Q: What surface of the target does this nanobody cover? The target is a carboxymuconolactone decarboxylase-like domain-containing protein from Bacillota.

Target: MNRESHTTTEQHLGRYKKGVGTYEEKMPAFSRTYNEFTDQCFKDGALSKKQKHLMALGMSVYAQDEYCIIYHTKGCVDHGASEEELLETIAVATAFGSGAAFSQGATLVQEAFGEFAKELQ

Starting nanobody: QLQLVESGGGLVQPGGSLRLSCEASGFTIDDYEMGWYRQAPGKQRELVAFIRPAGTANYADSVKGRFTISRDNAKNTVYLQMNSLRPEDTAIYYCAAEKFGFFGFYDYWGKGTPVTVSS

Co-folded model of the target and the binder:
Amino acid sequence: MNRESHTTTEQHLGRYKKGVGTYEEKMPAFSRTYNEFTDQCFKDGALSKKQKHLMALGMSVYAQDEYCIIYHTKGCVDHGASEEELLETIAVATAFGSGAAFSQGATLVQEAFGEFAKELQ
Amino acid sequence: QLQLVESGGGLVQPGGSLRLSCEASGFTIDDYEMGWYRQAPGKQRELVAFIRPAGTANYADSVKGRFTISRDNAKNTVYLQMNSLRPEDTAIYYCAAEKFGFFGFYDYWGKGTPVTVSS
């Protein structure tokens, strides 16, 4: 079975890229301003970019926002977070969100990490 | 105005080497995943190598051990060192930058630099 062809991560990324691209095309000033705002949120500072993405991943898992889960899992991988750091982030989110957060962490976060950390073939 | 400009392509004999450069202007590459793609005539564009913001590089199997991608964020430039070139490496090579924005995906492409490997 080829997981890469039909994974939830791949489906959500496709919907997200299409929807956001259409919105940006129609609302360029709003989209630009919002991207600049989020860029400021995730700059290196007292917390590194990695730490900020791990924090946002935990919030996304708690909030049950699957698009943000995928987005911040990618941010974590891009900025050098380990699998262990993601697992601990899921554990923290589970302390607040119970089984609902755990279900997202145990499935979508682990799937997305596997996808984004994969090497080229 | 935001752009990526590739350089360093040309004609080279089999077994030779080339170093491609890609300089970004109008934005900084620090948070971007940077990649090199290539497209031979009549073929689909394929990803050759990419490098994450944190510096981890990944390569297509067809170029592993021969090509090296690197980034110099201070010079806003990404490189592709191509060694042991083969005729099948002949293509137009494109630099690309990708970043996940919260309300947008930034996806910039260069115009390409041709590489020909032949006797």

A: A mostly helical one. The binder's CDR3 lies against the target's Y16, Y34, N35 and Y71, while CDR2 and nearby framework cover the target's D78, H79 and C-terminal tail. Numbering is sequential along each chain, with no antibody scheme. All structures and outcomes here, however plausible, are computed rather than measured. Each round mutates the baseline, the best binder so far.

Q: Suppose G101I, G104L and F105W are introduced. What happens to binding?

A: It is predicted to weaken. Both CDR3 glycines only graze the target, while F105 rests on target Y16 and K17. The variant has no reliable pose, so no single mutation can be blamed.

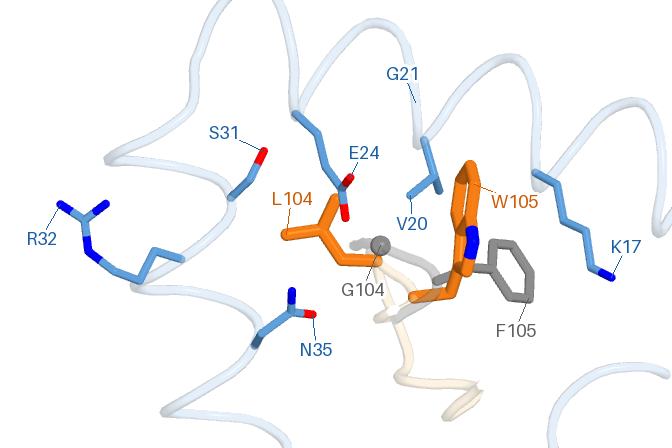
G104L and F105W near target K17, V20 and E24, with old side chains gray, new ones orange and target residues blue. Here and below, any dashes link polar atoms that lie close in one sampled model; the text counts only contacts that most of the models share.

Q: Should I prioritize F103W?

A: No, predicted binding falls. In CDR3, F103 lies against target Y34, and its backbone hydrogen-bonds to target N35. Tryptophan may be too bulky, though no dependable pose confirms that.

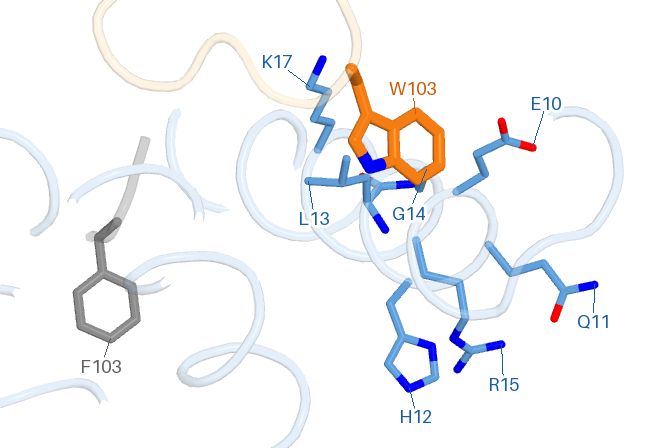
F103W laid onto the baseline pose, with target L13, G14 and K17.

Q: Is complex formation favoured or disfavoured by P53N?

A: Strongly disfavoured, in the model. This CDR2 proline sits against target D78 and H79, and the variant cannot be placed reliably. The ring may supply both contact and loop rigidity.

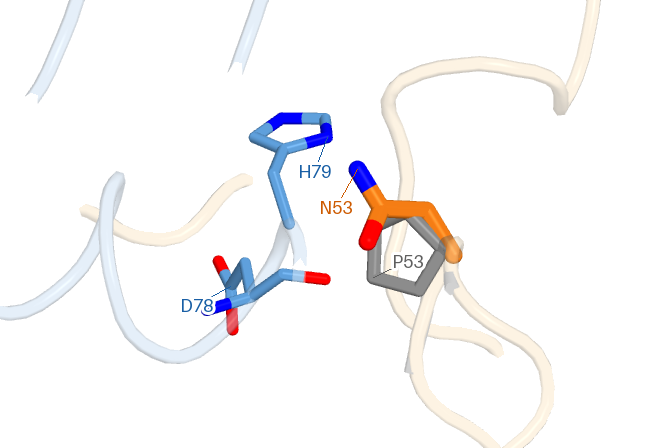
P53N laid onto the baseline pose, with target D78 and H79.

Q: What would A54L do?

A: Binding is expected to weaken greatly. Binder A54 touches target H79 and shares a backbone-to-backbone hydrogen bond with target D78. The new pose is uncertain, but so close an approach may leave no room for leucine.

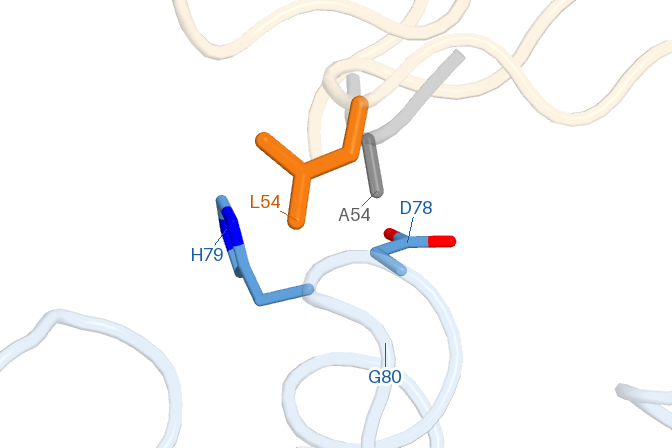
A54L laid onto the baseline pose, with target D78, H79 and G80.

Q: Is a binder with E33R, T56S and F103M worth prioritizing?

A: Yes, predicted binding rises greatly, and all three enter the baseline. In CDR1, E33 sits near the like-charged target D78, whereas R33 forms a salt bridge with target E119. Binder R52 gives up its salt bridge to target D78, but escapes the like charge of target K74 and bonds to the backbone of target A117. M103 keeps the old contacts and adds target Y23 and F30. Binder position 56 makes no steady contact either way. This round alone cannot divide the credit.

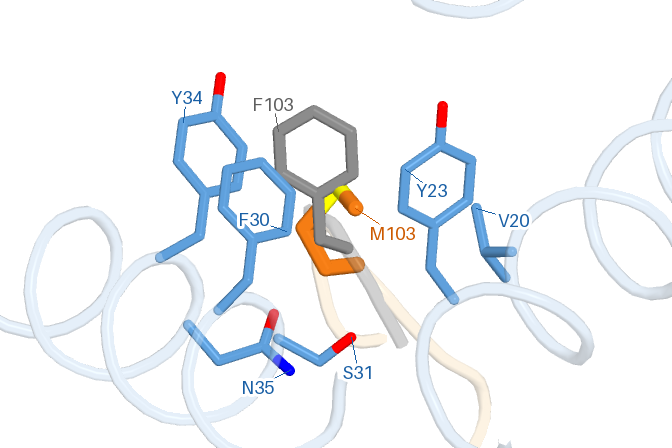
F103M among target Y23, F30, Y34 and N35.

Q: Does the reversal M103F favour or disfavour the complex?

A: It is predicted to disfavour it, so methionine itself appears to help. Phenylalanine additionally touches target V20 and S31, but binder N58 loses hydrogen bonds to target A117 and Q121. A rigid ring may seat the whole binder less well.

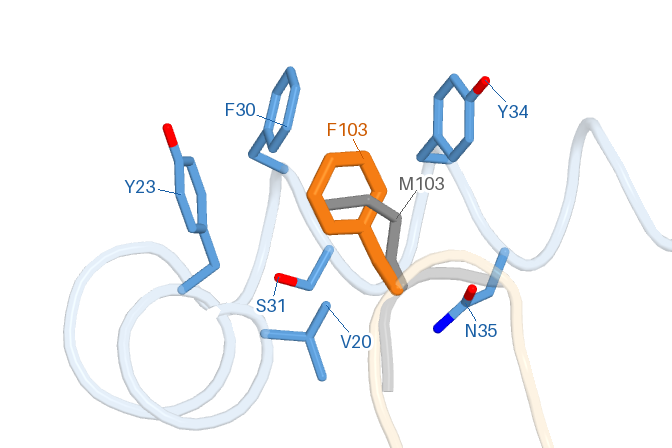
M103F among target V20, Y23, F30, S31 and Y34.

Q: Suppose I introduce N58L. What follows?

A: Much weaker predicted binding. In CDR2, N58 hydrogen-bonds to target Q121 and the backbone of target A117 and E119. Leucine's side chain cannot make those bonds and merely brushes target K118, which probably loosens the hold on the tail.

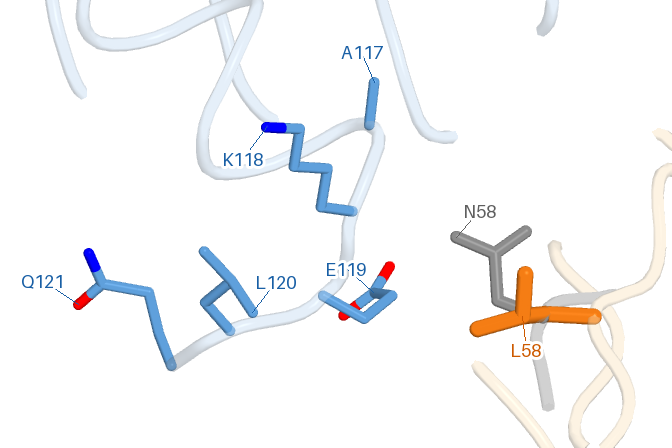
N58L beside target residues A117 to Q121.

Q: Should I prioritize P53W with G101N and F102W?

A: No, computed binding falls sharply, with no trustworthy pose. Binder F102 normally nestles among target Y34, T38, C68 and Y71, while G101 makes little contact. Enlarging F102 or again losing P53 could be responsible, but their effects are not separated.

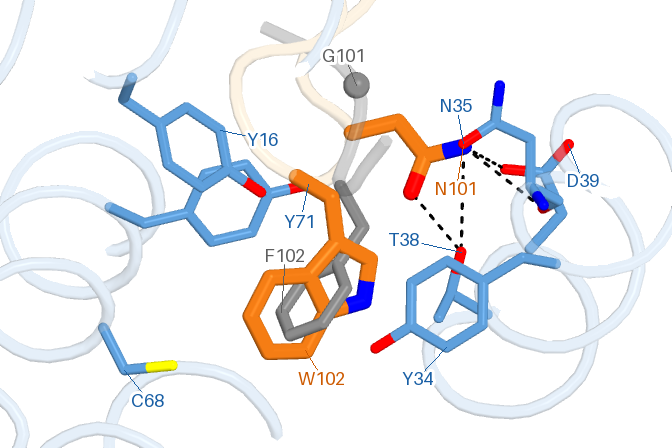
F102W and G101N near target Y34, N35, T38 and Y71.

Q: Do D31E, R52Y and Y106H together favour or disfavour the complex?

A: They are predicted to disfavour it strongly. In the baseline, D31 pairs with target K49, R52 bonds to the backbone of target F116 and A117, and Y106 bonds to target N35. Without a credible new pose, it is unclear which change matters.

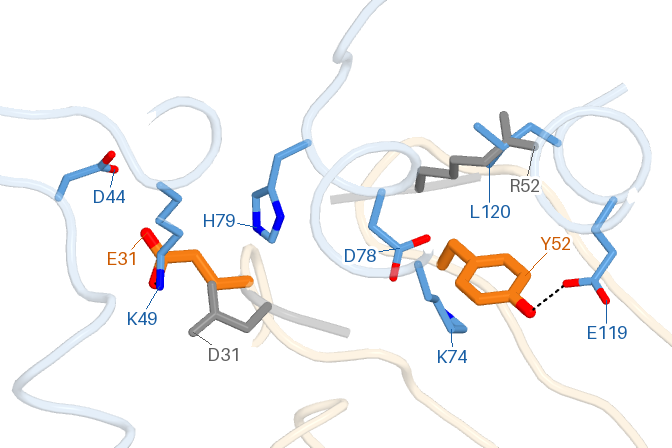
R52Y and D31E with target K49, K74, D78 and E119.

Q: What would happen with K99H?

A: Modelled binding weakens greatly. K99 in CDR3 forms a salt bridge with target D39, while histidine, shorter and mostly neutral, finds no steady partner. New polar contacts to target K17 and E24 apparently cannot compensate, and binder N58 also loses bonds to the tail.

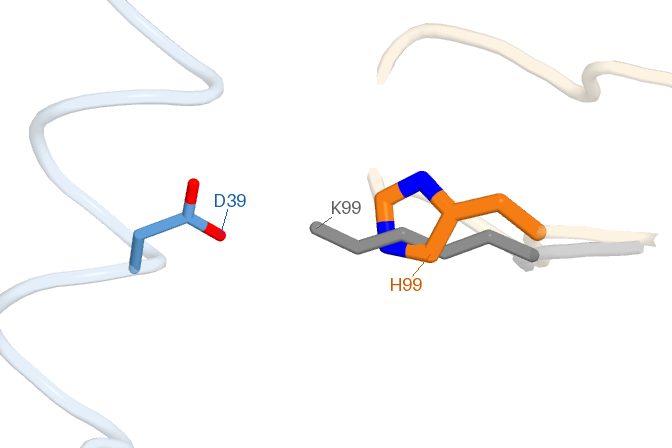
K99H beside target D39.

Q: Does the combination of R52Y, N58G and F105V deserve priority?

A: No, expected binding drops steeply, and the pose is unresolved. The mutations replace two side chains that hydrogen-bond to the target's C-terminal stretch, plus a ring resting on target K17. Any of them could contribute.

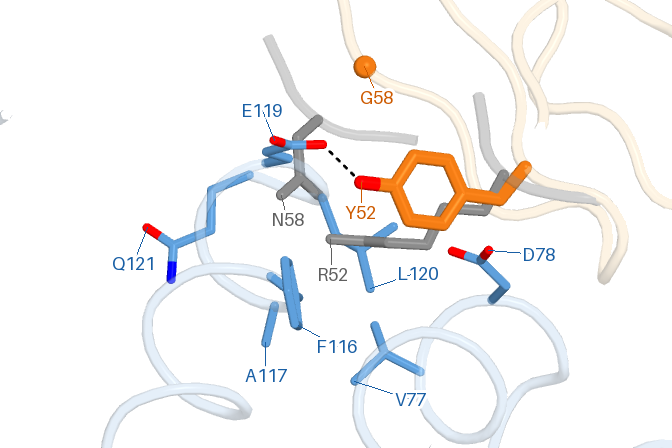
R52Y and N58G near target D78, F116, A117 and Q121.

Q: Is the complex favoured or disfavoured by R33N, F100Y and F102M?

A: Heavily disfavoured, by prediction. Binder position 33 trades its salt bridge with target E119 for a hydrogen bond to target D78. Position 100 loses target L13 and Y16, and position 102 loses target C68 and backbone bonds to target N35 and Y71. The cost may be shared.

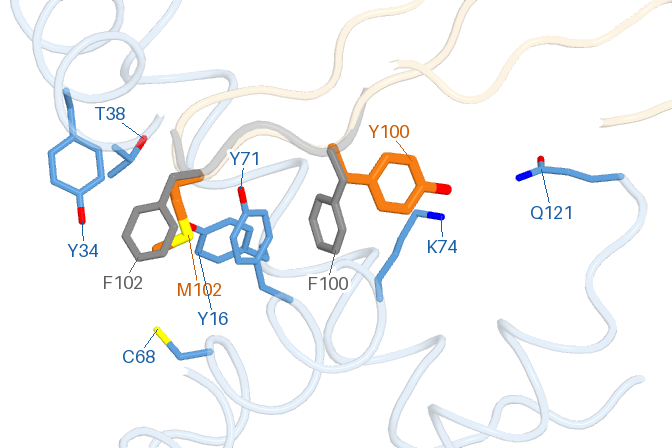
F102M and F100Y among target Y16, Y34, C68 and Y71.

Q: Suppose M103I is introduced. How does binding respond?

A: It is expected to weaken. Isoleucine keeps target F30 and Y34 but swaps target Y23 for S31, and binder N58 lets go of target Q121. A shorter, branched chain may follow this surface less well than methionine.

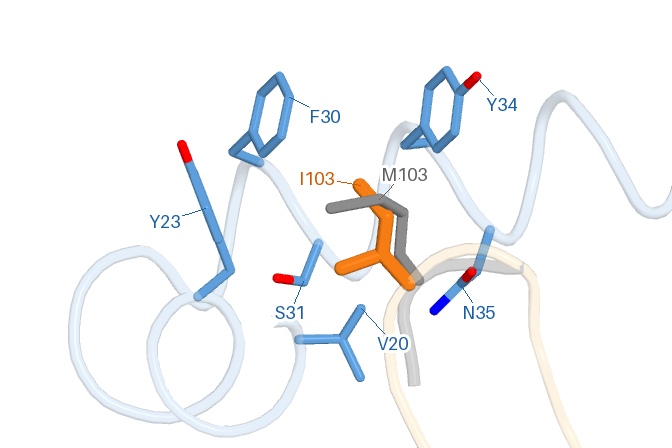
M103I among target Y23, F30, S31 and Y34.

Q: Should I prioritize F100L?

A: There is no particular reason to: predicted binding is about the same, so F100 stays. Leucine loses target L13 and K74 but keeps target Y16 and Y71, suggesting that a smaller hydrophobic group suffices at this CDR3 position.

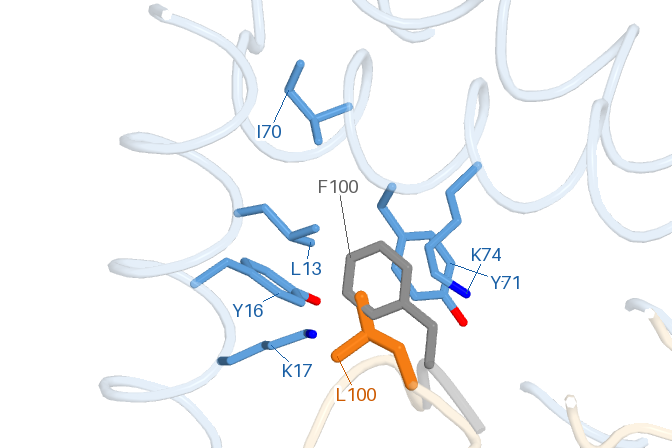
F100L near target L13, Y16, Y71 and K74.

Q: Does F102Y favour or disfavour complex formation?

A: Neither, in the model, so F102 stays. Tyrosine gains packing and a hydrogen bond with target H72, but loses target C68 and a backbone bond to target Y71. These may roughly cancel.

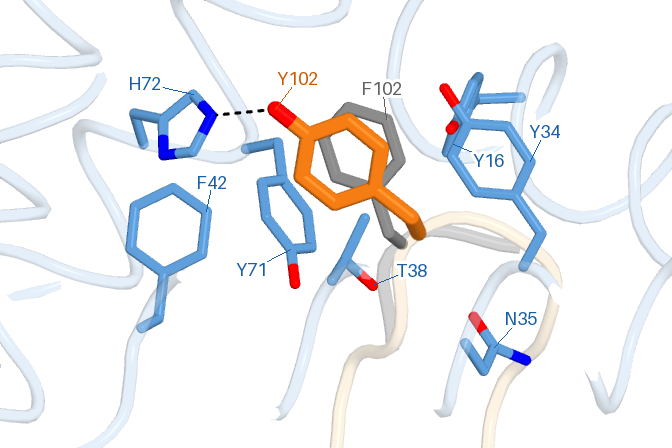
F102Y among target Y34, T38, Y71 and H72.

Q: What would G101Y do to binding?

A: It is predicted to improve, and Y101 joins the baseline. Glycine scarcely reaches target N35 and Y71, whereas tyrosine lies against N35, plausibly filling unused space. Other binder residues gain too: F100 reaches target K17, M103 meets target S31, and Y106 hydrogen-bonds to target E24.

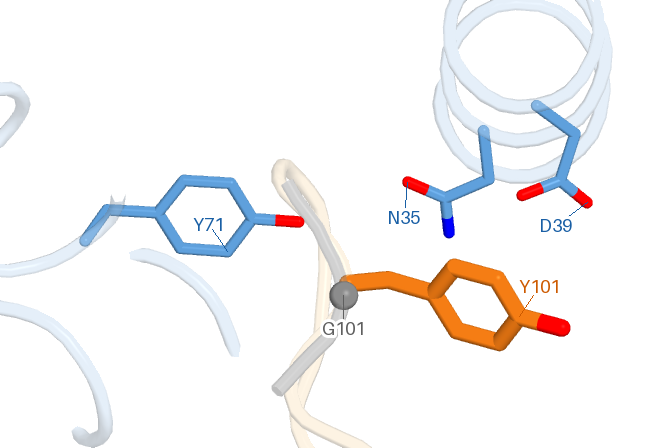
G101Y beside target N35, D39 and Y71.

Q: Is F50K one to prioritize?

A: No, computed binding falls a long way. In CDR2, F50 lies on target E119 and L120. Lysine makes a salt bridge with E119, but both it and binder framework residue L47 lose target L120, and binder N58 loses its bonds to the tail's backbone. A charge pair seems a poor substitute for that packing.

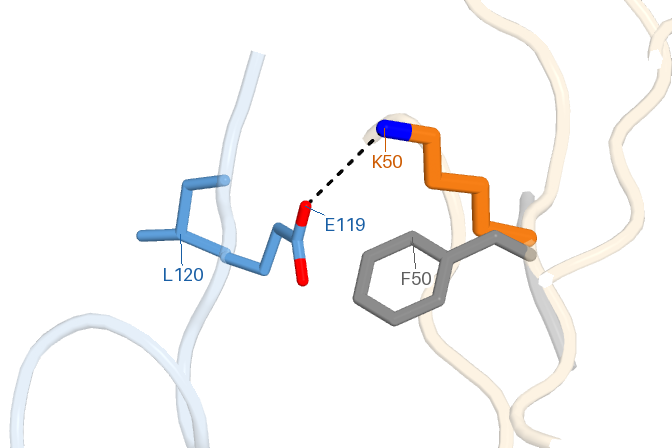
F50K beside target E119 and L120.

Q: Is the complex favoured or disfavoured by M103K?

A: The prediction has it strongly disfavoured, with no reliable pose. Methionine lies among target Y23, F30, S31 and Y34, a largely aromatic patch where burying a charge is probably costly.

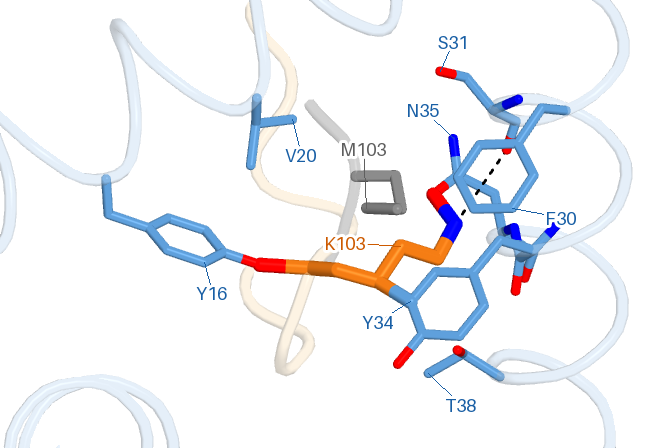
M103K near target V20, F30, S31 and Y34.

Q: Suppose R52Y, N58L and G104D go in together. What happens?

A: Predicted binding weakens greatly, and the binder's placement is uncertain. N58L is already damaging alone in an earlier baseline, R52Y removes another side chain that donates hydrogen bonds, and G104D may put an acid near target E24. Their shares are unknown.

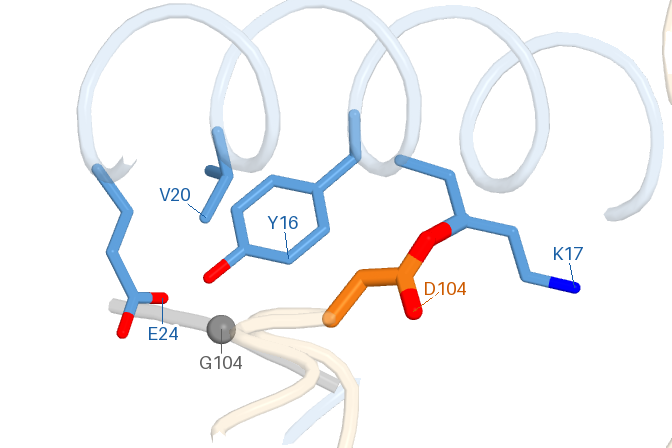
G104D near target Y16, K17, V20 and E24.

Q: Which design comes out best overall?

A: The one carrying E33R, T56S, G101Y and F103M. It is predicted to bind far better than the start, with a confidently modelled interface.

Final nanobody: QLQLVESGGGLVQPGGSLRLSCEASGFTIDDYRMGWYRQAPGKQRELVAFIRPAGSANYADSVKGRFTISRDNAKNTVYLQMNSLRPEDTAIYYCAAEKFYFMGFYDYWGKGTPVTVSS

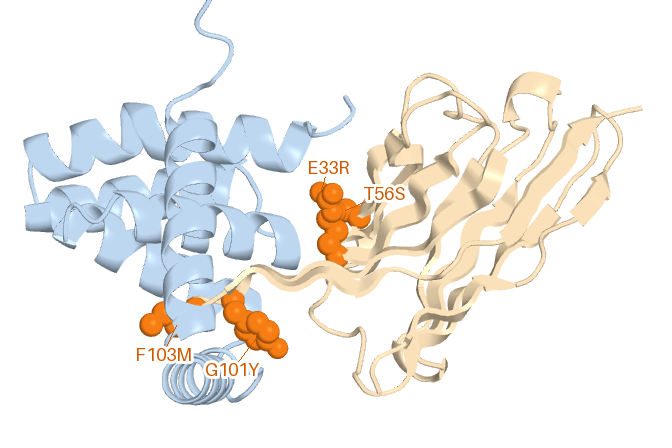
The final complex, with the target pale blue, the binder pale orange and the side chains from E33R, T56S, G101Y and F103M as orange spheres.

Q: What does this target want from a binder?

A: The predictions favour a CDR3 that packs closely on the helices: flexible, nonpolar methionine at 103, tyrosine at 101, phenylalanine or leucine at 100, and phenylalanine or tyrosine at 102. They favour positive charge facing the target's acids, with K99 at target D39 and probably R33 at target E119, though R33 is never tested alone. The target's C-terminal stretch appears to want the binder's F50 ring and hydrogen bonds from N58 and, less certainly, R52. Compact P53 and A54 suit the close approach to target D78 and H79.

The predictions argue against rings, branching or charge at binder position 103, bulk at 54, lysine at 50, and giving up the polar contacts at 58 or 99. An added hydrogen bond or salt bridge need not help when it comes at the cost of existing contacts.